# Substitutions in a nanobody against an archaeal AsnC/Lrp domain

How can a binder satisfy the polar backbone of an exposed strand while also covering the nonpolar side chains of a nearby helix? That is the problem posed by this site on the AsnC/Lrp ligand binding domain-containing transcription regulator of a Thorarchaeota archaeon. All structures and binding outcomes here come from computation rather than experiment.

Target: MIVVKIFLTIKVEPNYTDTVLSQLRSFKEVSQTCLVDRGCYDIIAIIDVESFEDYRVFSVDTLAKLSHLEDYTSFITLGV

Starting nanobody: QVQLQESGGGLVQAGESLRLSCAASGGTLSDYALGWFRQAPGKEREFVASIFWSSGNSYAMDFVKGRFTISRDNSKNTLYLQMNSLKPEDTAVYYCAAGLVFFSRRRAEKYLYWGQGTQVTVSS

Computed backbone of the complex, before any changes:
């Protein structure tokens, strides 16, 4: 079974980084989160799913409903 | 295969309002972010605002925040941009675009489908 790993870079509205971080950590698909000290984004999240379809569903049903996200960009890894 | 058609552009004076519409057809929008981009002469296309179609979650850039409101009507498959307190700096071709939610919110290169654009001209 191939595990799909997505690196998600996230820019959060000012003063909401801890709130968004807590929400991200509550999802089973989110295996890791890091705070980042760069002006371009605030959080890196690692999302582990069994298939790309599972990520597509997670993005629509969960990620797209999170408040306070200014931007995010996904980097889908090729199974390594 | 999403097809997008903008309307509502025109010539207005500074301080006036316009409402842009974007009719979407050719597919379901539930997996998409729909957004407005604009391009002034000699400048690169820039992100203005987007809405996640299924959730209604929206975001607008600071340079338009408080003046522009993005919205959508699910029953009409139509995206809107209400533009208030227009300034000459808002003069541009405005594009409606659709991109898959799982890629990005703001990156134009991640938006798959584009309308032809509607001209907005704001005179002083």

Numbering is sequential along each chain, not by an antibody scheme. Every substitution is made in the binder's current lead, initially the starting nanobody.

## Trial 1: R105K

Problem: Estimate whether R105K, in CDR3, improves, impairs or maintains binding.

Solution: It likely impairs it. Binder R105 hydrogen-bonds to the target's L69 backbone and uses its own backbone to bond with D71 and Y72. Lysine yields no reliable pose, suggesting that charge alone is insufficient.

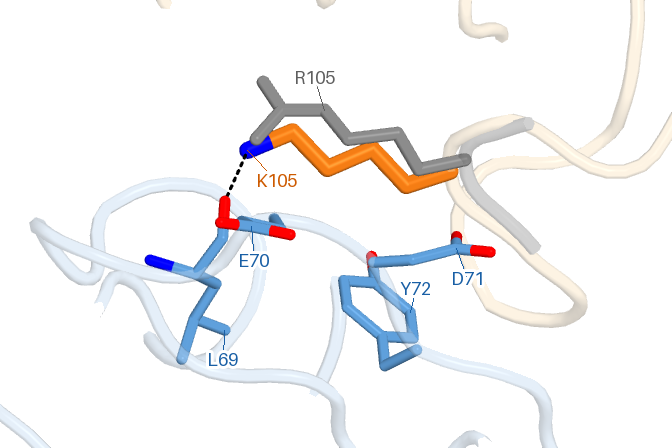
R105K near target L69, E70, D71 and Y72, with the old side chain gray, the new one orange and the target blue. Each close-up shows one of several predicted models, with close polar atoms joined by dashes; the text counts only contacts that most of the models share.

## Trial 2: R107S

Problem: How does R107S, in CDR3, affect the thermodynamic favourability of binding?

Solution: It is predicted to go up. A salt bridge to target D71 gives way to a glancing contact with T73, while binder V101 gains packing against target V60. A smaller residue may let the loop settle better. This variant becomes the current lead.

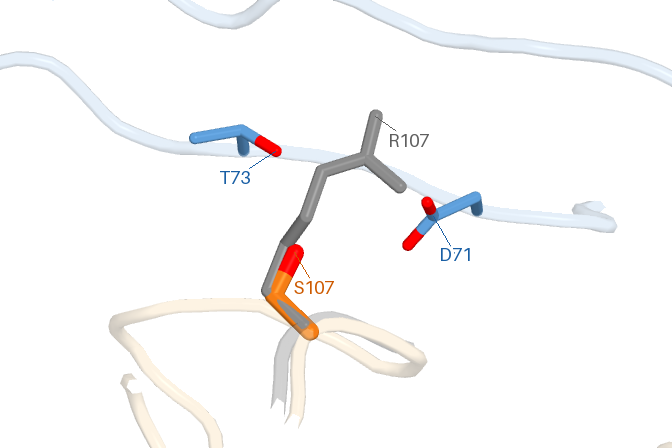
R107S with target D71 and T73.

## Trial 3: F103M

Problem: Is the CDR3 variant F103M a stronger or weaker binder than the current lead?

Solution: A predicted stronger binder. Methionine keeps the backbone bonds to target S74 and adds packing against target F52 and I76, perhaps because a flexible chain fits where a ring cannot. Binder L100 also gains contacts with target F52 and R56. F103M is carried forward.

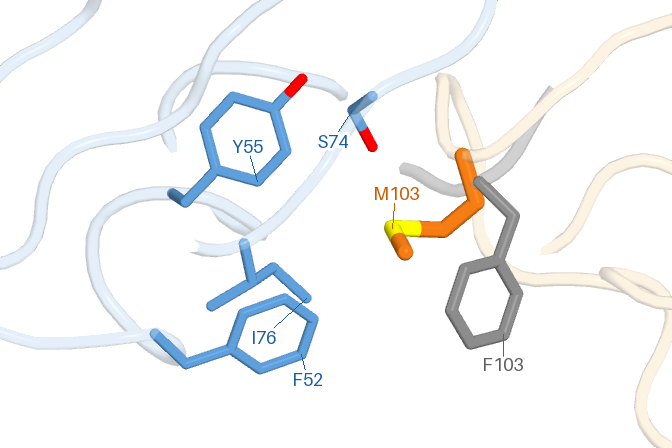
F103M with target F52, Y55, S74 and I76.

## Trial 4: F52Y

Problem: Judge the CDR2 variant F52Y: does binding drop?

Solution: Yes, it is predicted to drop sharply. Both rings rest on target A64 and Y72, and tyrosine adds a hydrogen bond to Y72. Burying the hydroxyl may cost more than that bond repays.

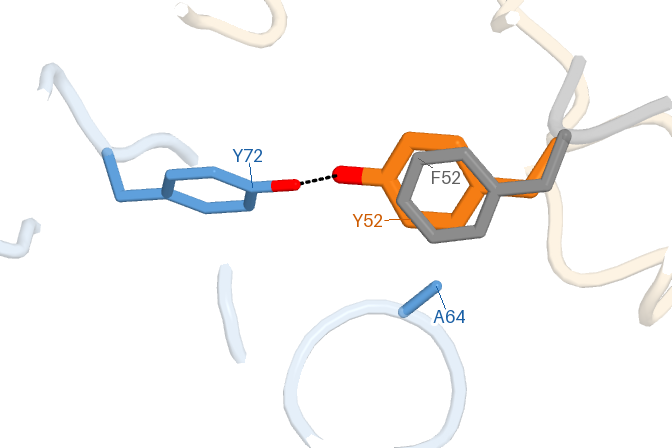
Binder F52Y with target A64 and Y72.

## Trial 5: R106K

Problem: Estimate the effect of R106K, in CDR3, on binding.

Solution: It likely maintains it. Lysine keeps the packing and backbone bond with target D71, but loses the D71 salt bridge and a hydrogen bond to the E70 backbone. Those two appear dispensable. The current lead stays.

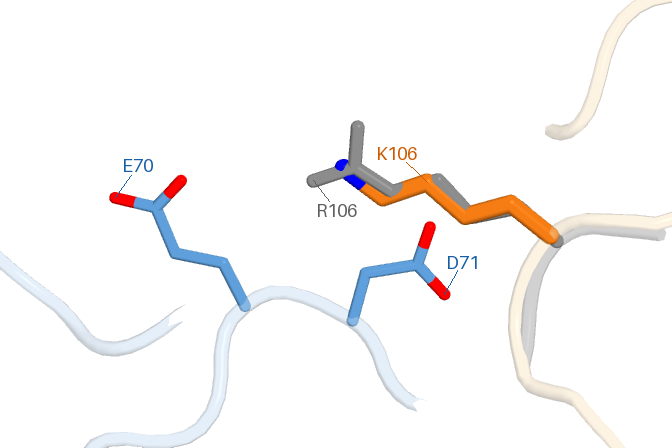
R106K with target E70 and D71.

## Trial 6: F102W

Problem: How does F102W, in CDR3, affect the favourability of binding?

Solution: It goes down in the model. Phenylalanine nestles among target L8, L63, A64, L69 and Y72, whereas tryptophan lies against Y55, R56 and V60. The larger ring may not fit the same hydrophobic recess.

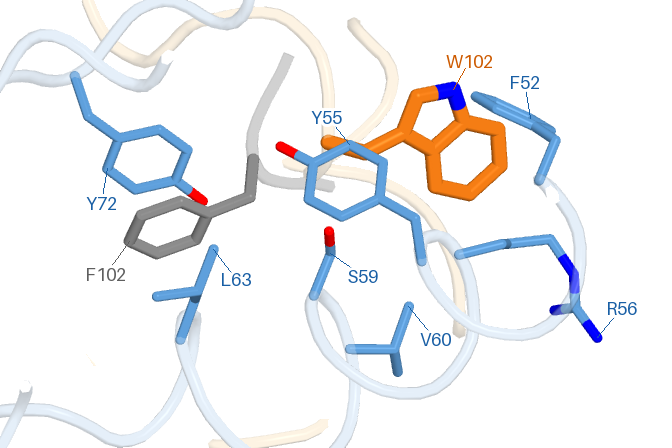
F102W with target F52, Y55, R56, S59, V60, L63 and Y72.

## Trial 7: D31Y

Problem: Is the CDR1 variant D31Y a stronger or weaker binder?

Solution: Neither; it is expected to bind about equally. Aspartate forms a salt bridge with target R56 and touches V60, while tyrosine lies along R56, V57 and V60. Packing seems to offset the lost charge pair. D31 stays.

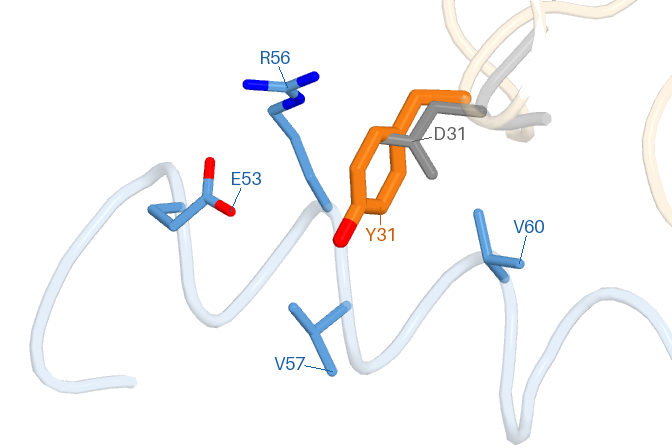
D31Y with target E53, R56, V57 and V60.

## Trial 8: R106Y

Problem: Judge the CDR3 variant R106Y: does binding drop?

Solution: Yes, predicted binding drops steeply. Tyrosine still reaches the target's E70 backbone and touches D71, but the salt bridge and backbone bond to D71 go, as do binder S104's bonds to target Y72 and T73. Since lysine is tolerated, this acidic stretch probably favours a flexible, positive residue.

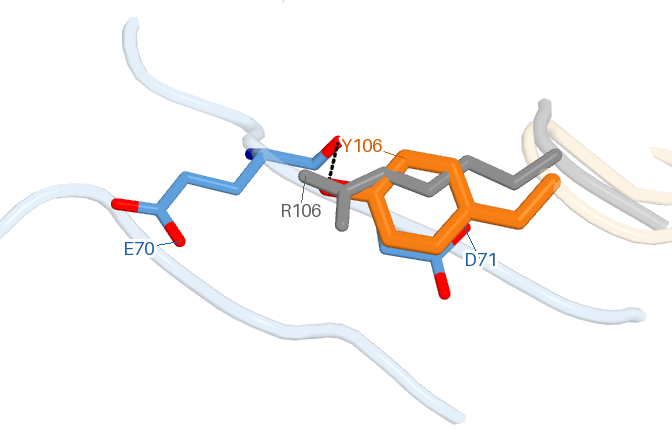
R106Y with target E70 and D71.

## Trial 9: Y59I

Problem: Estimate whether Y59I, in CDR2, improves, impairs or maintains binding.

Solution: It likely impairs it severely. Tyrosine lies against target E70, and isoleucine leaves no dependable pose. A short, branched chain may be a poor replacement for the flat ring.

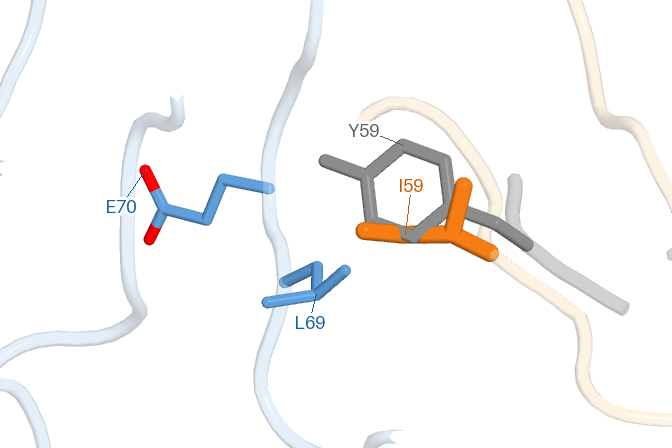
Y59I with target L69 and E70.

## Trial 10: R105P

Problem: How does R105P, in CDR3, affect the favourability of binding?

Solution: It is predicted to go far down. Arginine bonds to the backbones of target L69 and Y72 and packs against Y72; proline gives no trustworthy pose. Its lack of a backbone NH probably disrupts pairing with the strand.

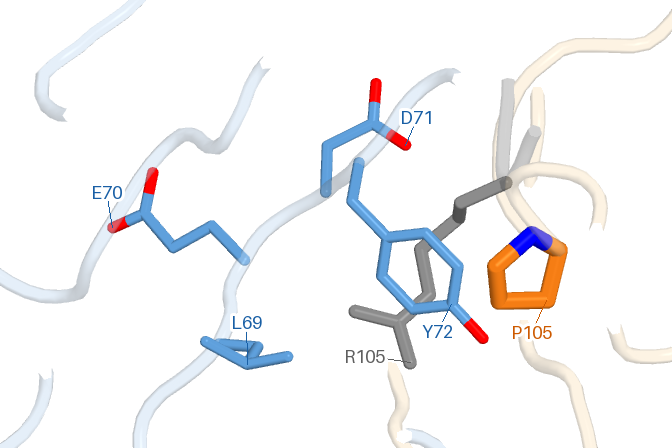
R105P with target L69, E70, D71 and Y72.

## Trial 11: R105K

Problem: With R107S and F103M now present, does R105K give a stronger or weaker binder?

Solution: A much weaker one, by prediction. Again no reliable pose emerges. Lysine's amine may be unable to reproduce the hold of arginine's broad guanidinium group on the target's L69 backbone.

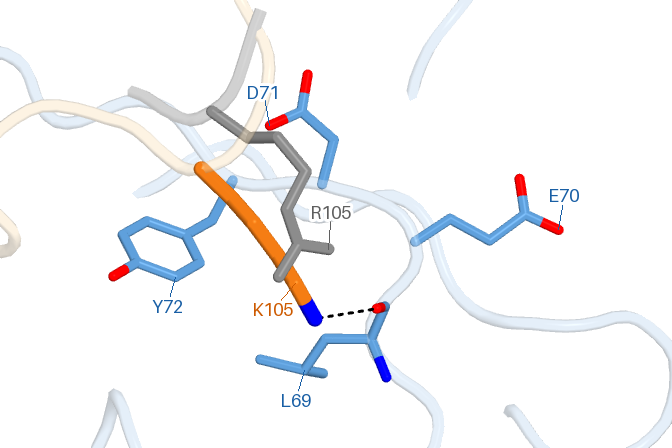
R105K with target L69, E70, D71 and Y72.

## Trial 12: Y59Q

Problem: Judge the CDR2 variant Y59Q: does binding drop?

Solution: Yes, modelled binding drops. Glutamine keeps contact with target E70 and adds hydrogen bonds to the L69 and E70 backbones. These apparently cannot make up for the ring.

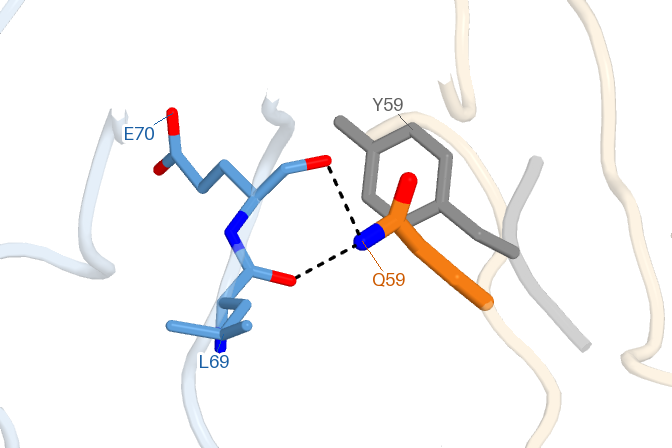
Y59Q with target L69 and E70.

## Trial 13: Y59D

Problem: Estimate the effect of Y59D, in CDR2, on binding.

Solution: It likely impairs it greatly. Aspartate only grazes target E70, and binder F52 loses contact with target Y72. Charge repulsion from E70 may compound the loss of the ring.

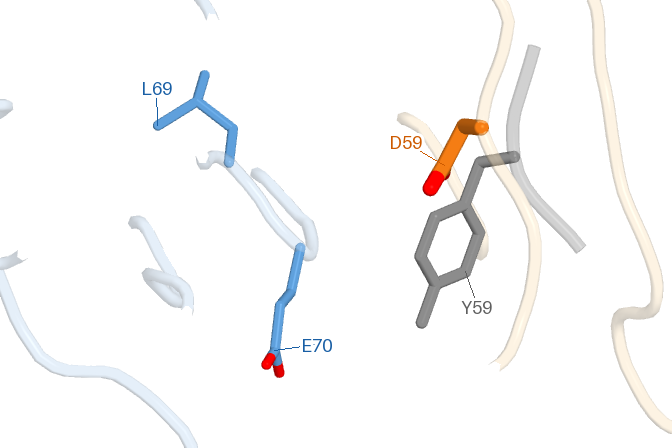
Y59D with target L69 and E70.

## Trial 14: R105Y

Problem: How does R105Y, in CDR3, affect the favourability of binding?

Solution: Computed favourability goes down sharply. Arginine's contacts with target L69 and Y72 give way to an uncertain pose. A rigid ring may be unable to follow arginine's path.

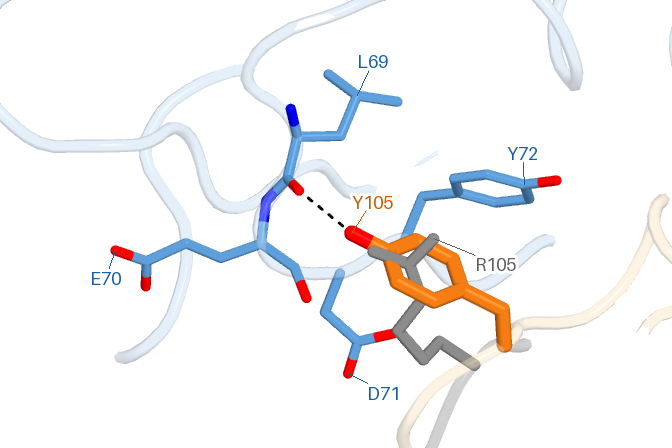
R105Y with target L69, E70, D71 and Y72.

## Trial 15: R105I

Problem: Is the CDR3 variant R105I a stronger or weaker binder?

Solution: A predicted weaker one. Isoleucine keeps the backbone pairing with target Y72 and packs against D71 and Y72, but cannot bond to the L69 backbone. That bond may be part of arginine's advantage.

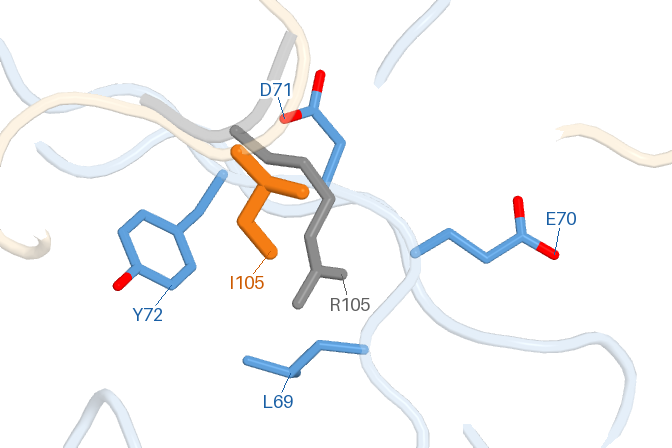
R105I with target L69, E70, D71 and Y72.

## Trial 16: L100I

Problem: Judge the CDR3 variant L100I: does binding drop?

Solution: Yes, it is expected to drop. Leucine touches target F52 and R56, isoleucine only R56. Branching nearer the backbone may shorten its reach or strain the loop.

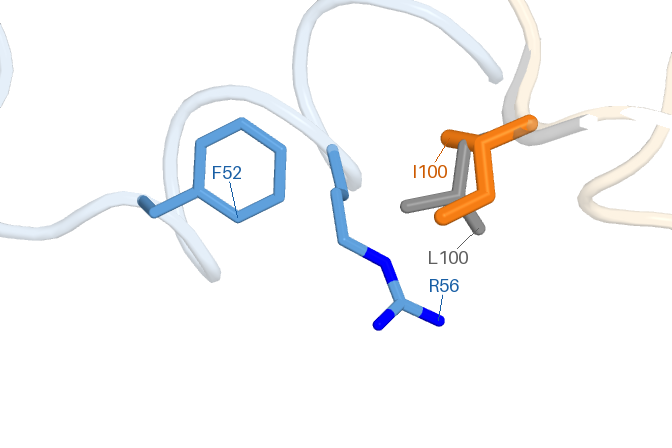
L100I with target F52 and R56.

## Trial 17: A33I

Problem: Estimate whether A33I, in CDR1, improves, impairs or maintains binding.

Solution: It likely improves it. Alanine makes no consistent contact, and isoleucine just brushes target Y72, so the effect may be indirect. Binder N57 gains a bond to the target's K65 backbone, V101 one to target Y72, and F102 packs against target Y55, although L100 loses its contacts. A33I is carried forward.

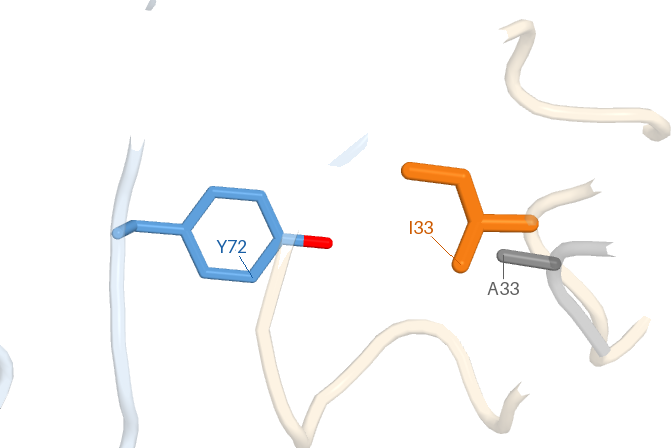
A33I with target Y72.

## The resulting design

The best design combines R107S, F103M and A33I. It is predicted to bind far better than the start, with moderate confidence in the modelled interface.

Final nanobody: QVQLQESGGGLVQAGESLRLSCAASGGTLSDYILGWFRQAPGKEREFVASIFWSSGNSYAMDFVKGRFTISRDNSKNTLYLQMNSLKPEDTAVYYCAAGLVFMSRRSAEKYLYWGQGTQVTVSS

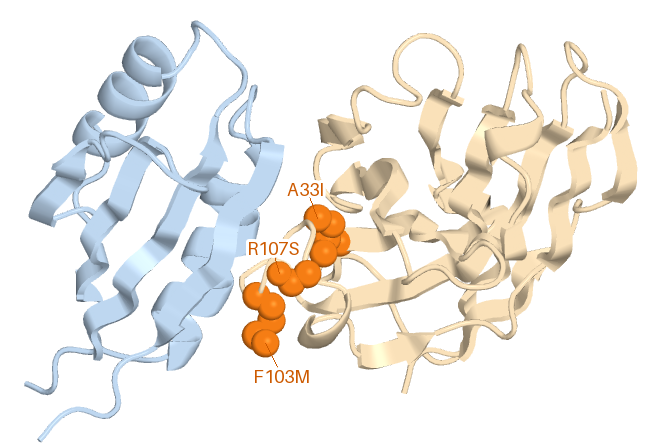
The final complex, with the target pale blue, the binder pale orange and the side chains that differ from the start as orange spheres.

## What this target wants

The predictions favour a CDR3 whose residues 101 to 106 hydrogen-bond along the target strand from D71 to S74. Binder position 105 wants arginine, which reaches the target's L69 backbone, and 106 wants arginine or lysine beside target D71. Serine beats arginine at 107.

Against the target's nonpolar surface, the predictions prefer leucine at binder 100, phenylalanine at 102 and methionine at 103. In CDR2 they favour phenylalanine at 52 against target A64 and Y72, and tyrosine at 59 against target E70. In CDR1, isoleucine suits 33, and 31 accepts aspartate or tyrosine.

They argue against tryptophan at binder 102, tyrosine at 52 or 106, removing the ring at 59, and replacing R105. An extra hydrogen bond or salt bridge does not by itself ensure better predicted binding.